Changing a minibinder against a family 4 glycosyltransferase

The target is a glycosyltransferase family 4 protein from Actinomycetes.

Target sequence: MILTVARLAPQKGLDTLLDASRRWARRTSVPRVAVAGEGPLRAELQERVDAERLPVRLVGHRDDIADLMAAADVFVLPSLWEGPSLVMMEAMRAALPAVATRVGGIPERYANASLLVPPRDAGALATRGGPGPGRRSDFANRLRAAAAMKAVTLPTESDAVAQLEALYAELATDRGFPPRQSTV

Starting binder: SYEEMLSAYEEFKRNLEKLGLPVPTEEDFAQMYDIGLDMLMYEDKLGYEKAVERARKLMKRVLERAR

Backbone model:
């Protein structure tokens, strides 16, 4: 299963994913493509999926993203631009092979942990994100290992909470907390 | 995830109680938590500093309400 998790908006480059899915649809082993999320493009994307008979399912908003990532074979993020990408961090934590566009903050953090392709390049996306005989097991194993290694070095939620705690305690102390005790 | 945020809130709350510091509401902590993830995701100096400033502003408002 190929997984994308994104708001259904122009930023996320989902037309490029559908173009790549058209190429995958012609293979002997057609991959399932799941797109989790909601947004203004849902109706337009669904209409195209139906008209072109694409192997794509728009599954709507999901609260179980970690479970979807555990079930997926590859994560695809075809965005036209990105700020911070929490979804890429989740994919790394899941040791999920990832293919993303070379945009925004993605190259700096994830170039050694994922496969990067140009934005708007459905051919590159189809080649890198799709099934490939023989190369698929070696490719998937290298990307899985790279994701797992990246996940070990990424900050955790525990690290984030520790930084927030330190910052909050500093600010509270500066503002006179805890209140002065009149004894001991 | 939401479950991870709730677990983090209970630990954060417990640690602040040990220090005698004001405990934020769950809603305010959820906002802090999201900013905290941004702080860790940005490795460039500008993005990190912007996230820290957002966190400081939120925390100052929380502490002002606790006075």
């Amino acid at each position: 299963m190929i997984l994308t998790v994104a708001r259904l908006a122009p930023q996320k480059g989902l037309d490029t994913l559908l173009d790549a899915s058209r190429r995958w649809a012609r293979r002997t082993s057609v991959p399932r493509v799941a797109v989790a999320g909601e947004g203004p493009l849902r109706a337009e994307l669904q209409e195209r999926v139906d008209a072109e008979r694409l192997p794509v399912r728009l599954v709507g908003h999901r609260d179980d993203i970690a479970d979807l990532m555990a079930a997926a074979d590859v994560f695809v993020l075809p965005s036209l631009w990105e700020g911070p990408s929490l979804v890429m961090m989740e994919a790394m934590r899941a040791a999920l092979p990832a293919v993303a566009t070379r945009v925004g903050g993605i190259p700096e953090r994830y170039a050694n942990a994922s496969l990067l392709v140009p934005p708007r390049d459905a051919g590159a996306l189809a080649t890198r994100g799709g099934p490939g005989p023989g190369r698929r097991s070696d490719f998937a194993n290298r990307l899985r290992a790279a994701a797992a290694m990246k996940a070990v070095t990424l900050p955790t939620e525990s690290d984030a909470v520790a930084q927030l705690e330190a910052l909050y305690a500093e600010l509270a102390t500066d503002r006179g907390f805890p209140p002065r005790q009149s004894t001991v | 995830s939401y479950e991870e945020m709730l677990s983090a809130y209970e630990e954060f709350k417990r640690n602040l109680e040990k220090l005698g510091l004001p405990v934020p509401t769950e809603e305010d902590f959820a906002q802090m938590y999201d900013i905290g993830l941004d702080m860790l995701m940005y490795e460039d100096k500008l993005g990190y500093e912007k996230a820290v400033e957002r966190a400081r502003k939120l925390m100052k408002r929380v502490l002002e309400r606790a006075r």

All structures and binding outcomes here are computed predictions, and none has been measured.

Design 1, Y33F+D44H, is predicted to bind far worse than the starting binder, which remains the incumbent, or best design so far. In the incumbent, Y33 on helix 2 rests against target V161, and loop residue D44 lies near the like-charged target E108. Removing a hydroxyl and a repulsive charge looks mild, yet the variant cannot be placed reliably on the target. The old contacts do not explain why.

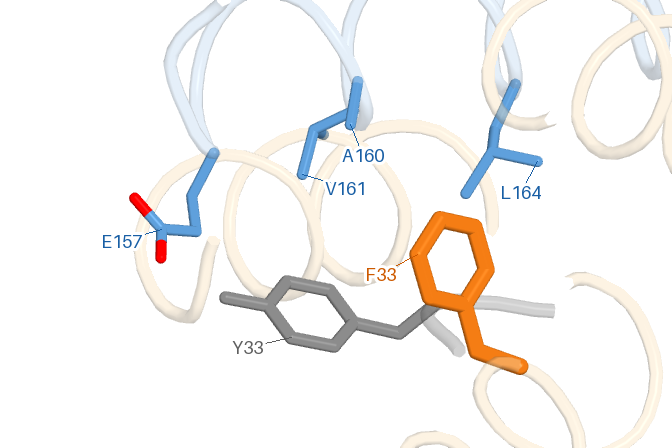
Y33F laid onto the incumbent's pose near target E157, A160, V161 and L164, with the old side chain gray, the new one orange and target residues blue. Dashes in these pictures mark polar contacts in a single prediction; the discussion ignores those that don't recur across predictions.

Design 2, L19M+P22I+Y42L, is predicted to weaken binding greatly. Binder L19 originally grazes target P178, and Y42 meets target P84. P22, in the loop after helix 1, touches target F177 and makes a backbone hydrogen bond to target Y168. Losing proline may loosen that loop, but the new pose is uncertain and no change can be singled out.

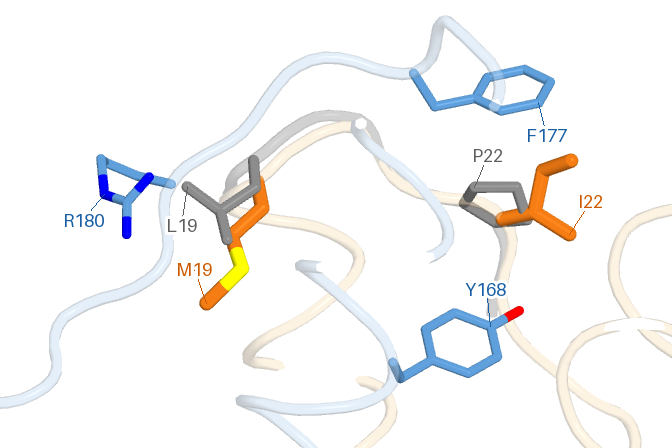
P22I and L19M with target Y168, F177 and R180.

Design 3, L19E+P22K+F29Y, is predicted to bind worse. It puts charges beside target P178 and F177 and adds a hydroxyl at binder position 29, which has no steady target contact. Those nonpolar target rings may be poor neighbors for charges, though the new contacts are unresolved.

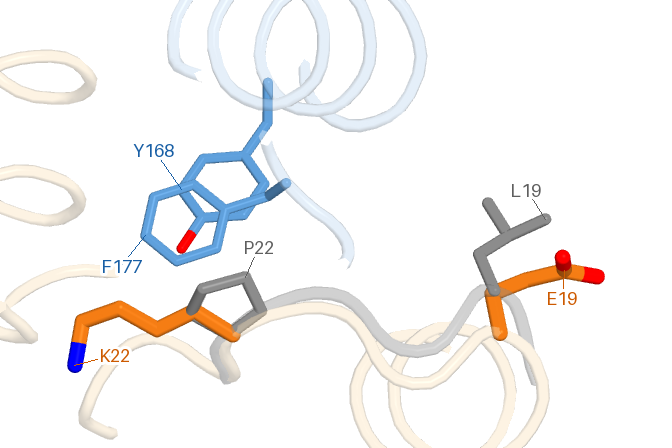
P22K and L19E laid onto the incumbent's pose beside target Y168 and F177.

In design 4, P22E+R67M is predicted to destabilize the complex severely. Both original residues lean on target F177, and the binder's terminal R67 hydrogen-bonds to the backbone of target R175. Methionine removes a repulsion with R175, but its side chain cannot donate that bond. This may contribute, although no dependable pose emerges.

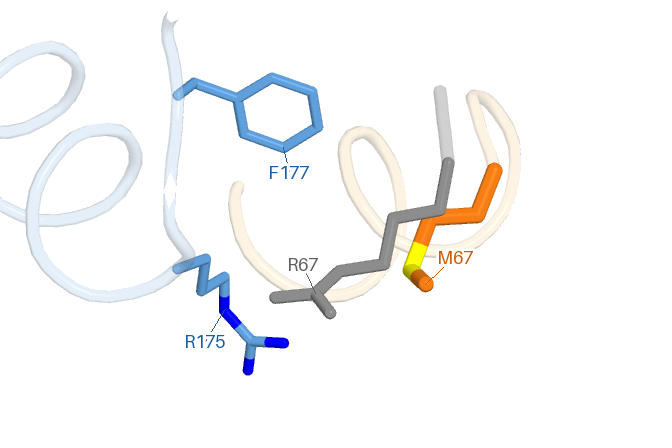
R67M laid onto the incumbent's pose beside target R175 and F177.

Design 5, N15H+L63K, is predicted to be very harmful. Binder N15 on helix 1 hydrogen-bonds to target E165, while L63 on helix 3 nestles among target Y168, L171, A172, R175 and F177. The variant's placement is unclear. Burying lysine in a largely nonpolar pocket beside an arginine is plausibly costly, as is disturbing the hydrogen bond.

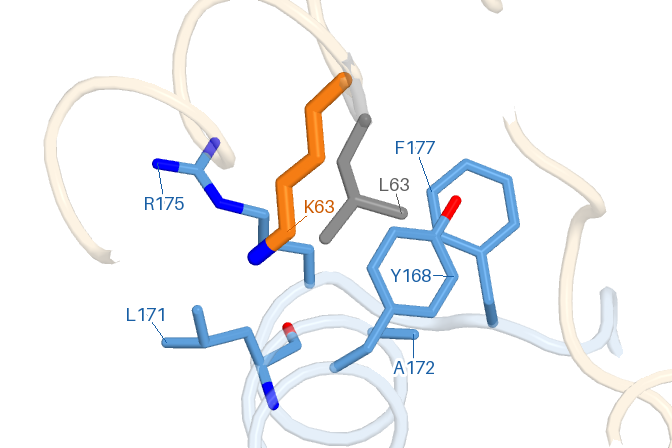
L63K laid onto the incumbent's pose among target Y168, L171, A172, R175 and F177.

Design 6, G20L+G36I+M41W, is predicted to bind much worse. Binder G20 only brushes target P178, and G36 on helix 2 brushes target A160 and L164. Binder M41 lies against target P84, S85 and L86, with a backbone hydrogen bond to target R109. Every change adds bulk, so crowding is a reasonable guess, without a reliable pose to confirm it.

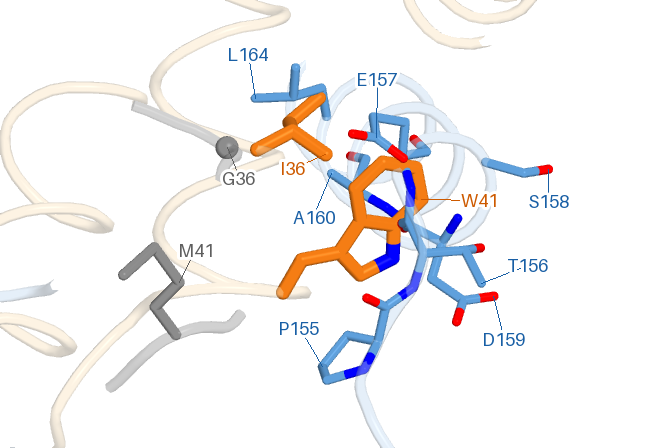
M41W and G36I laid onto the incumbent's pose near target P155 through A160 and L164.

In design 7, L21Q+G36P+M39D is predicted to weaken binding. Binder L21 ordinarily sits against target A169, A172 and F177, and M39 against target Q163. The new arrangement is uncertain, but polar replacements may sacrifice packing, and proline may distort helix 2.

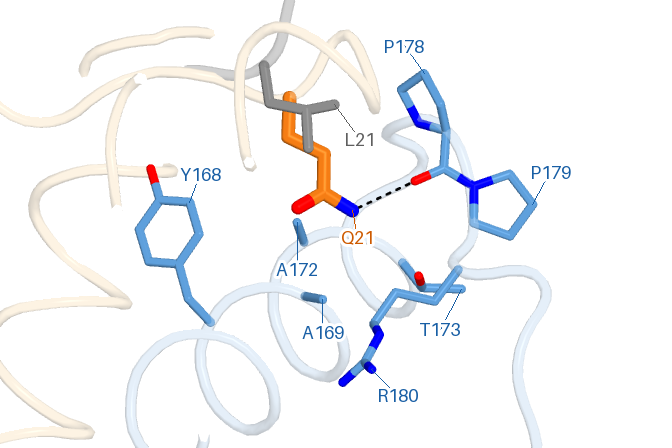
L21Q with nearby target residues including Y168, A169, A172 and P178.

Design 8, E4T+Y33F+A66K, is predicted to strengthen binding greatly and becomes the incumbent. On helix 1, E4 faces the like-charged target E157, whereas T4 fits against target L86 and E157 and hydrogen-bonds to target E90. Binder F33 trades target V161 for L86, E157 and A160, while K66, like the alanine, only skims target F177. Binder S1 gains contact with target I65 and hydrogen bonds to E90, though some contacts go, including the backbone bond between binder L40 and target R109.

Relieving repulsion and anchoring the binder's N terminus may explain the gain. Y33F also appears in design 1, so it does not guarantee improvement.

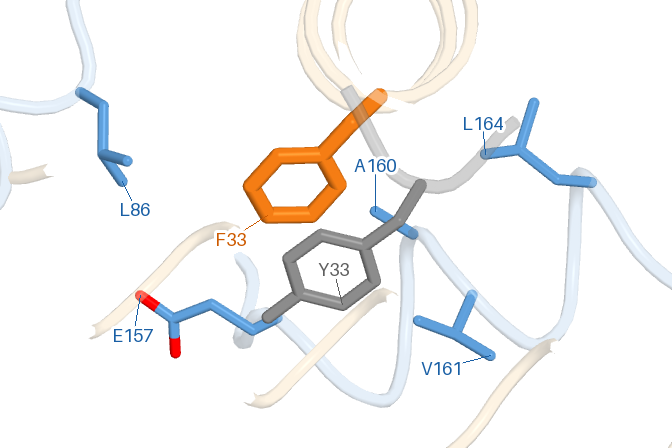
Y33F with target L86, E157, A160, V161 and L164.

Design 9, L40A+D44H, is predicted to stabilize the complex further, and both changes are carried forward. On helix 2, A40 keeps leucine's contacts with target P155 and D159 but gives up A160 and Q163. Binder position 44 has no steady partner before or after. Elsewhere, binder D34 reaches target P84, and binder Y42 and E43 hydrogen-bond to target E108 and Q163, respectively. The smaller side chain may let its neighbors settle, although its effect is not isolated.

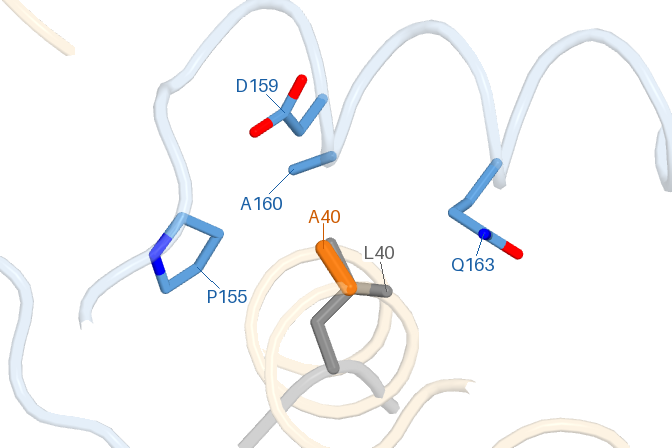
L40A with target P155, D159, A160 and Q163.

Design 10, Y2N+L37Y+R56M, is predicted to bind far worse than this new incumbent. Binder N2 loses tyrosine's contact with target H61, and neighboring S1 lets go of target I65 and E90. Binder Y37 keeps target L86, M89 and A160 while exchanging P84 for T156 and E157. Binder M56 retains arginine's packing against target L167 and L171. Release of the N terminus may outweigh the packing gained elsewhere.

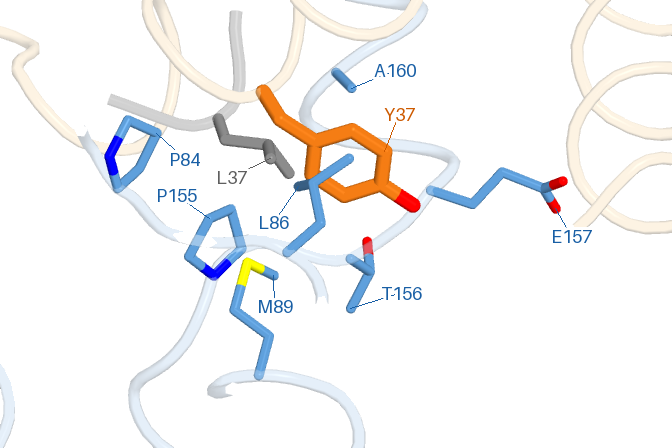
L37Y with target residues including P84, L86, M89, T156 and E157.

In design 11, L21R+F29M+D38F is predicted to be highly harmful. The incumbent's L21 covers target A169, A172 and F177, its F29 now touches target L164, and its D38 meets target P84 and forms a salt bridge with target R109. No trustworthy pose results. Phenylalanine cannot keep that bridge, and arginine, like glutamine earlier, probably suits leucine's nonpolar patch poorly.

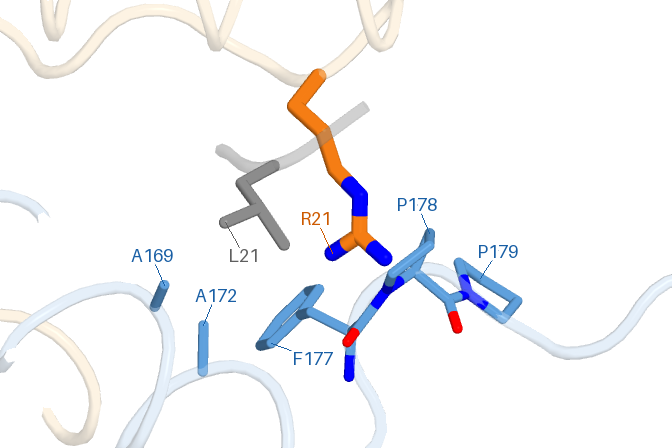
L21R laid onto the incumbent's pose near target A169, A172 and F177.

Design 12, P22F+Y42R, is predicted to be harmless, binding about equally well, so the incumbent stays. Binder F22 keeps the backbone hydrogen bond to target Y168 but loses target F177, suggesting that proline is not essential. Binder R42 replaces tyrosine's hydrogen bond to target E108 with a salt bridge, but sits near the positive target R109. Gains and losses may cancel.

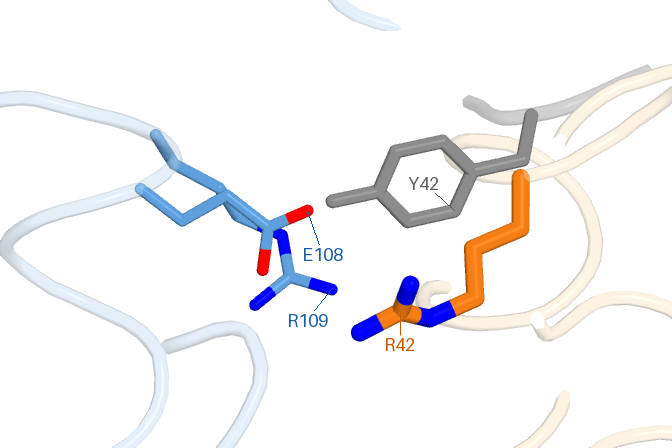
Y42R with target E108 and R109.

Design 13, A40L+L63I, is predicted to weaken binding sharply, and its placement is unresolved. It restores leucine beside target P155 and D159 and puts a beta-branched side chain into the target pocket around Y168, L171 and F177. Since design 8 accommodates binder L40, suspicion falls on isoleucine's shape, without proof.

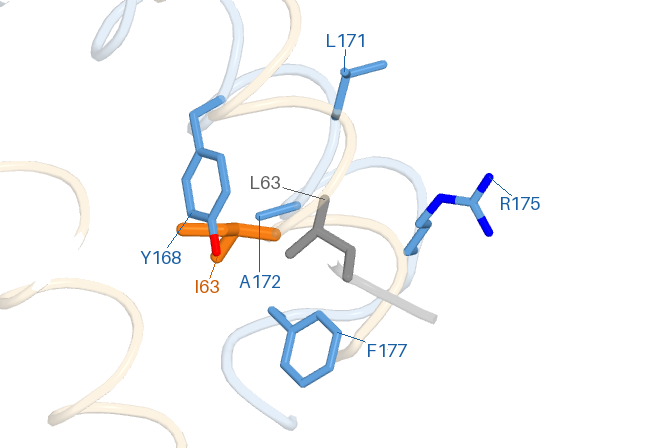
L63I laid onto the incumbent's pose among target Y168, L171, A172, R175 and F177.

In design 14, Y2F+K60E is predicted to destabilize the complex. Binder F2 still meets target H61. On helix 3, E60 keeps lysine's contact with target R175 but loses target L171, and no salt bridge appears despite the opposite charges. Lysine's longer nonpolar stem may be useful, though the missing hydroxyl at position 2 could also matter.

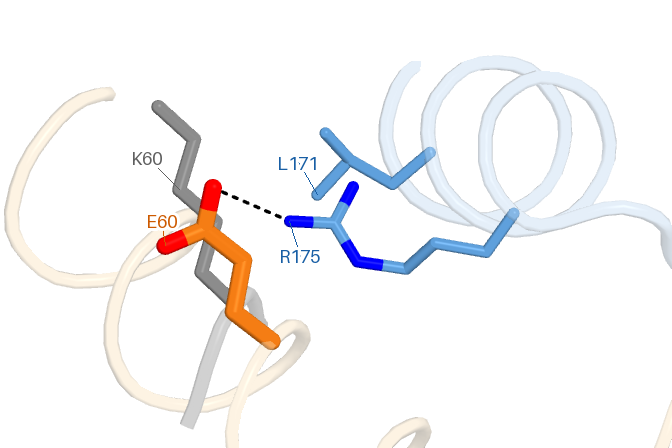
K60E with target L171 and R175.

Design 15, F33Y+A55L+M59L, is predicted to bind much worse. The incumbent's F33 lies against target L86, E157 and A160, its A55 hardly reaches target L167, and its M59 fits among target L164, L167, Y168 and L171. The leucines may crowd or misfit this surface, and the restored hydroxyl may interfere, but the pose is too uncertain to tell.

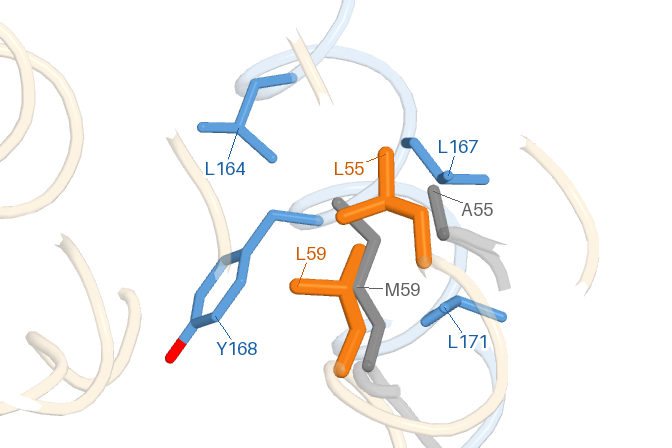
M59L and A55L with target L164, L167, Y168 and L171.

The best overall is design 9, which carries E4T+Y33F+L40A+D44H+A66K and is predicted to bind far better than the start, with a confidently modelled interface.

Final binder: SYETMLSAYEEFKRNLEKLGLPVPTEEDFAQMFDIGLDMAMYEHKLGYEKAVERARKLMKRVLERKR

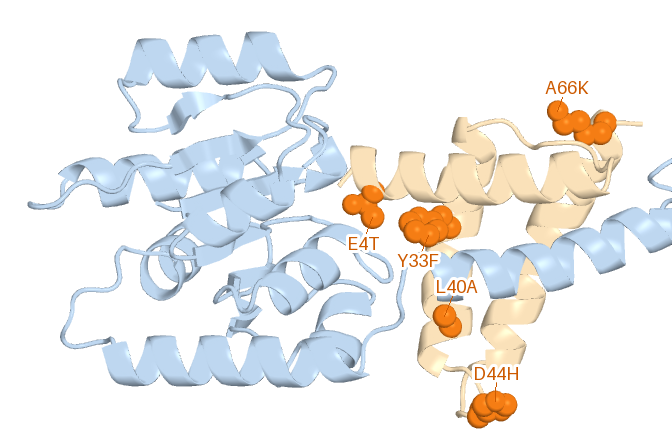
The whole final complex, with the target pale blue, the binder pale orange and side chains that differ from the start as orange spheres.

The predictions favor a nonpolar binder face along the target stretch from V161 to F177, supplied by F12, L16, L21, F29, M32, M59 and L63. Binder F33 and L37 extend it toward target L86 and A160, and small residues appear to suit binder positions 36 and 40.

Around this core, they favor polar partners: binder S1 and a neutral T4 for target E90, N15 for target E165, acidic D38 and E64 for target R109 and R175, tyrosine or arginine at 42 for target E108, and R67 for the target's R175 backbone. An aromatic residue at binder position 2 keeps contact with target H61.

They disfavor polar or charged replacements for binder L21, reshaping M59 or L63, bulk or proline at 36, and an acid facing target E157. Because every design combines changes, these preferences at single positions remain inferences.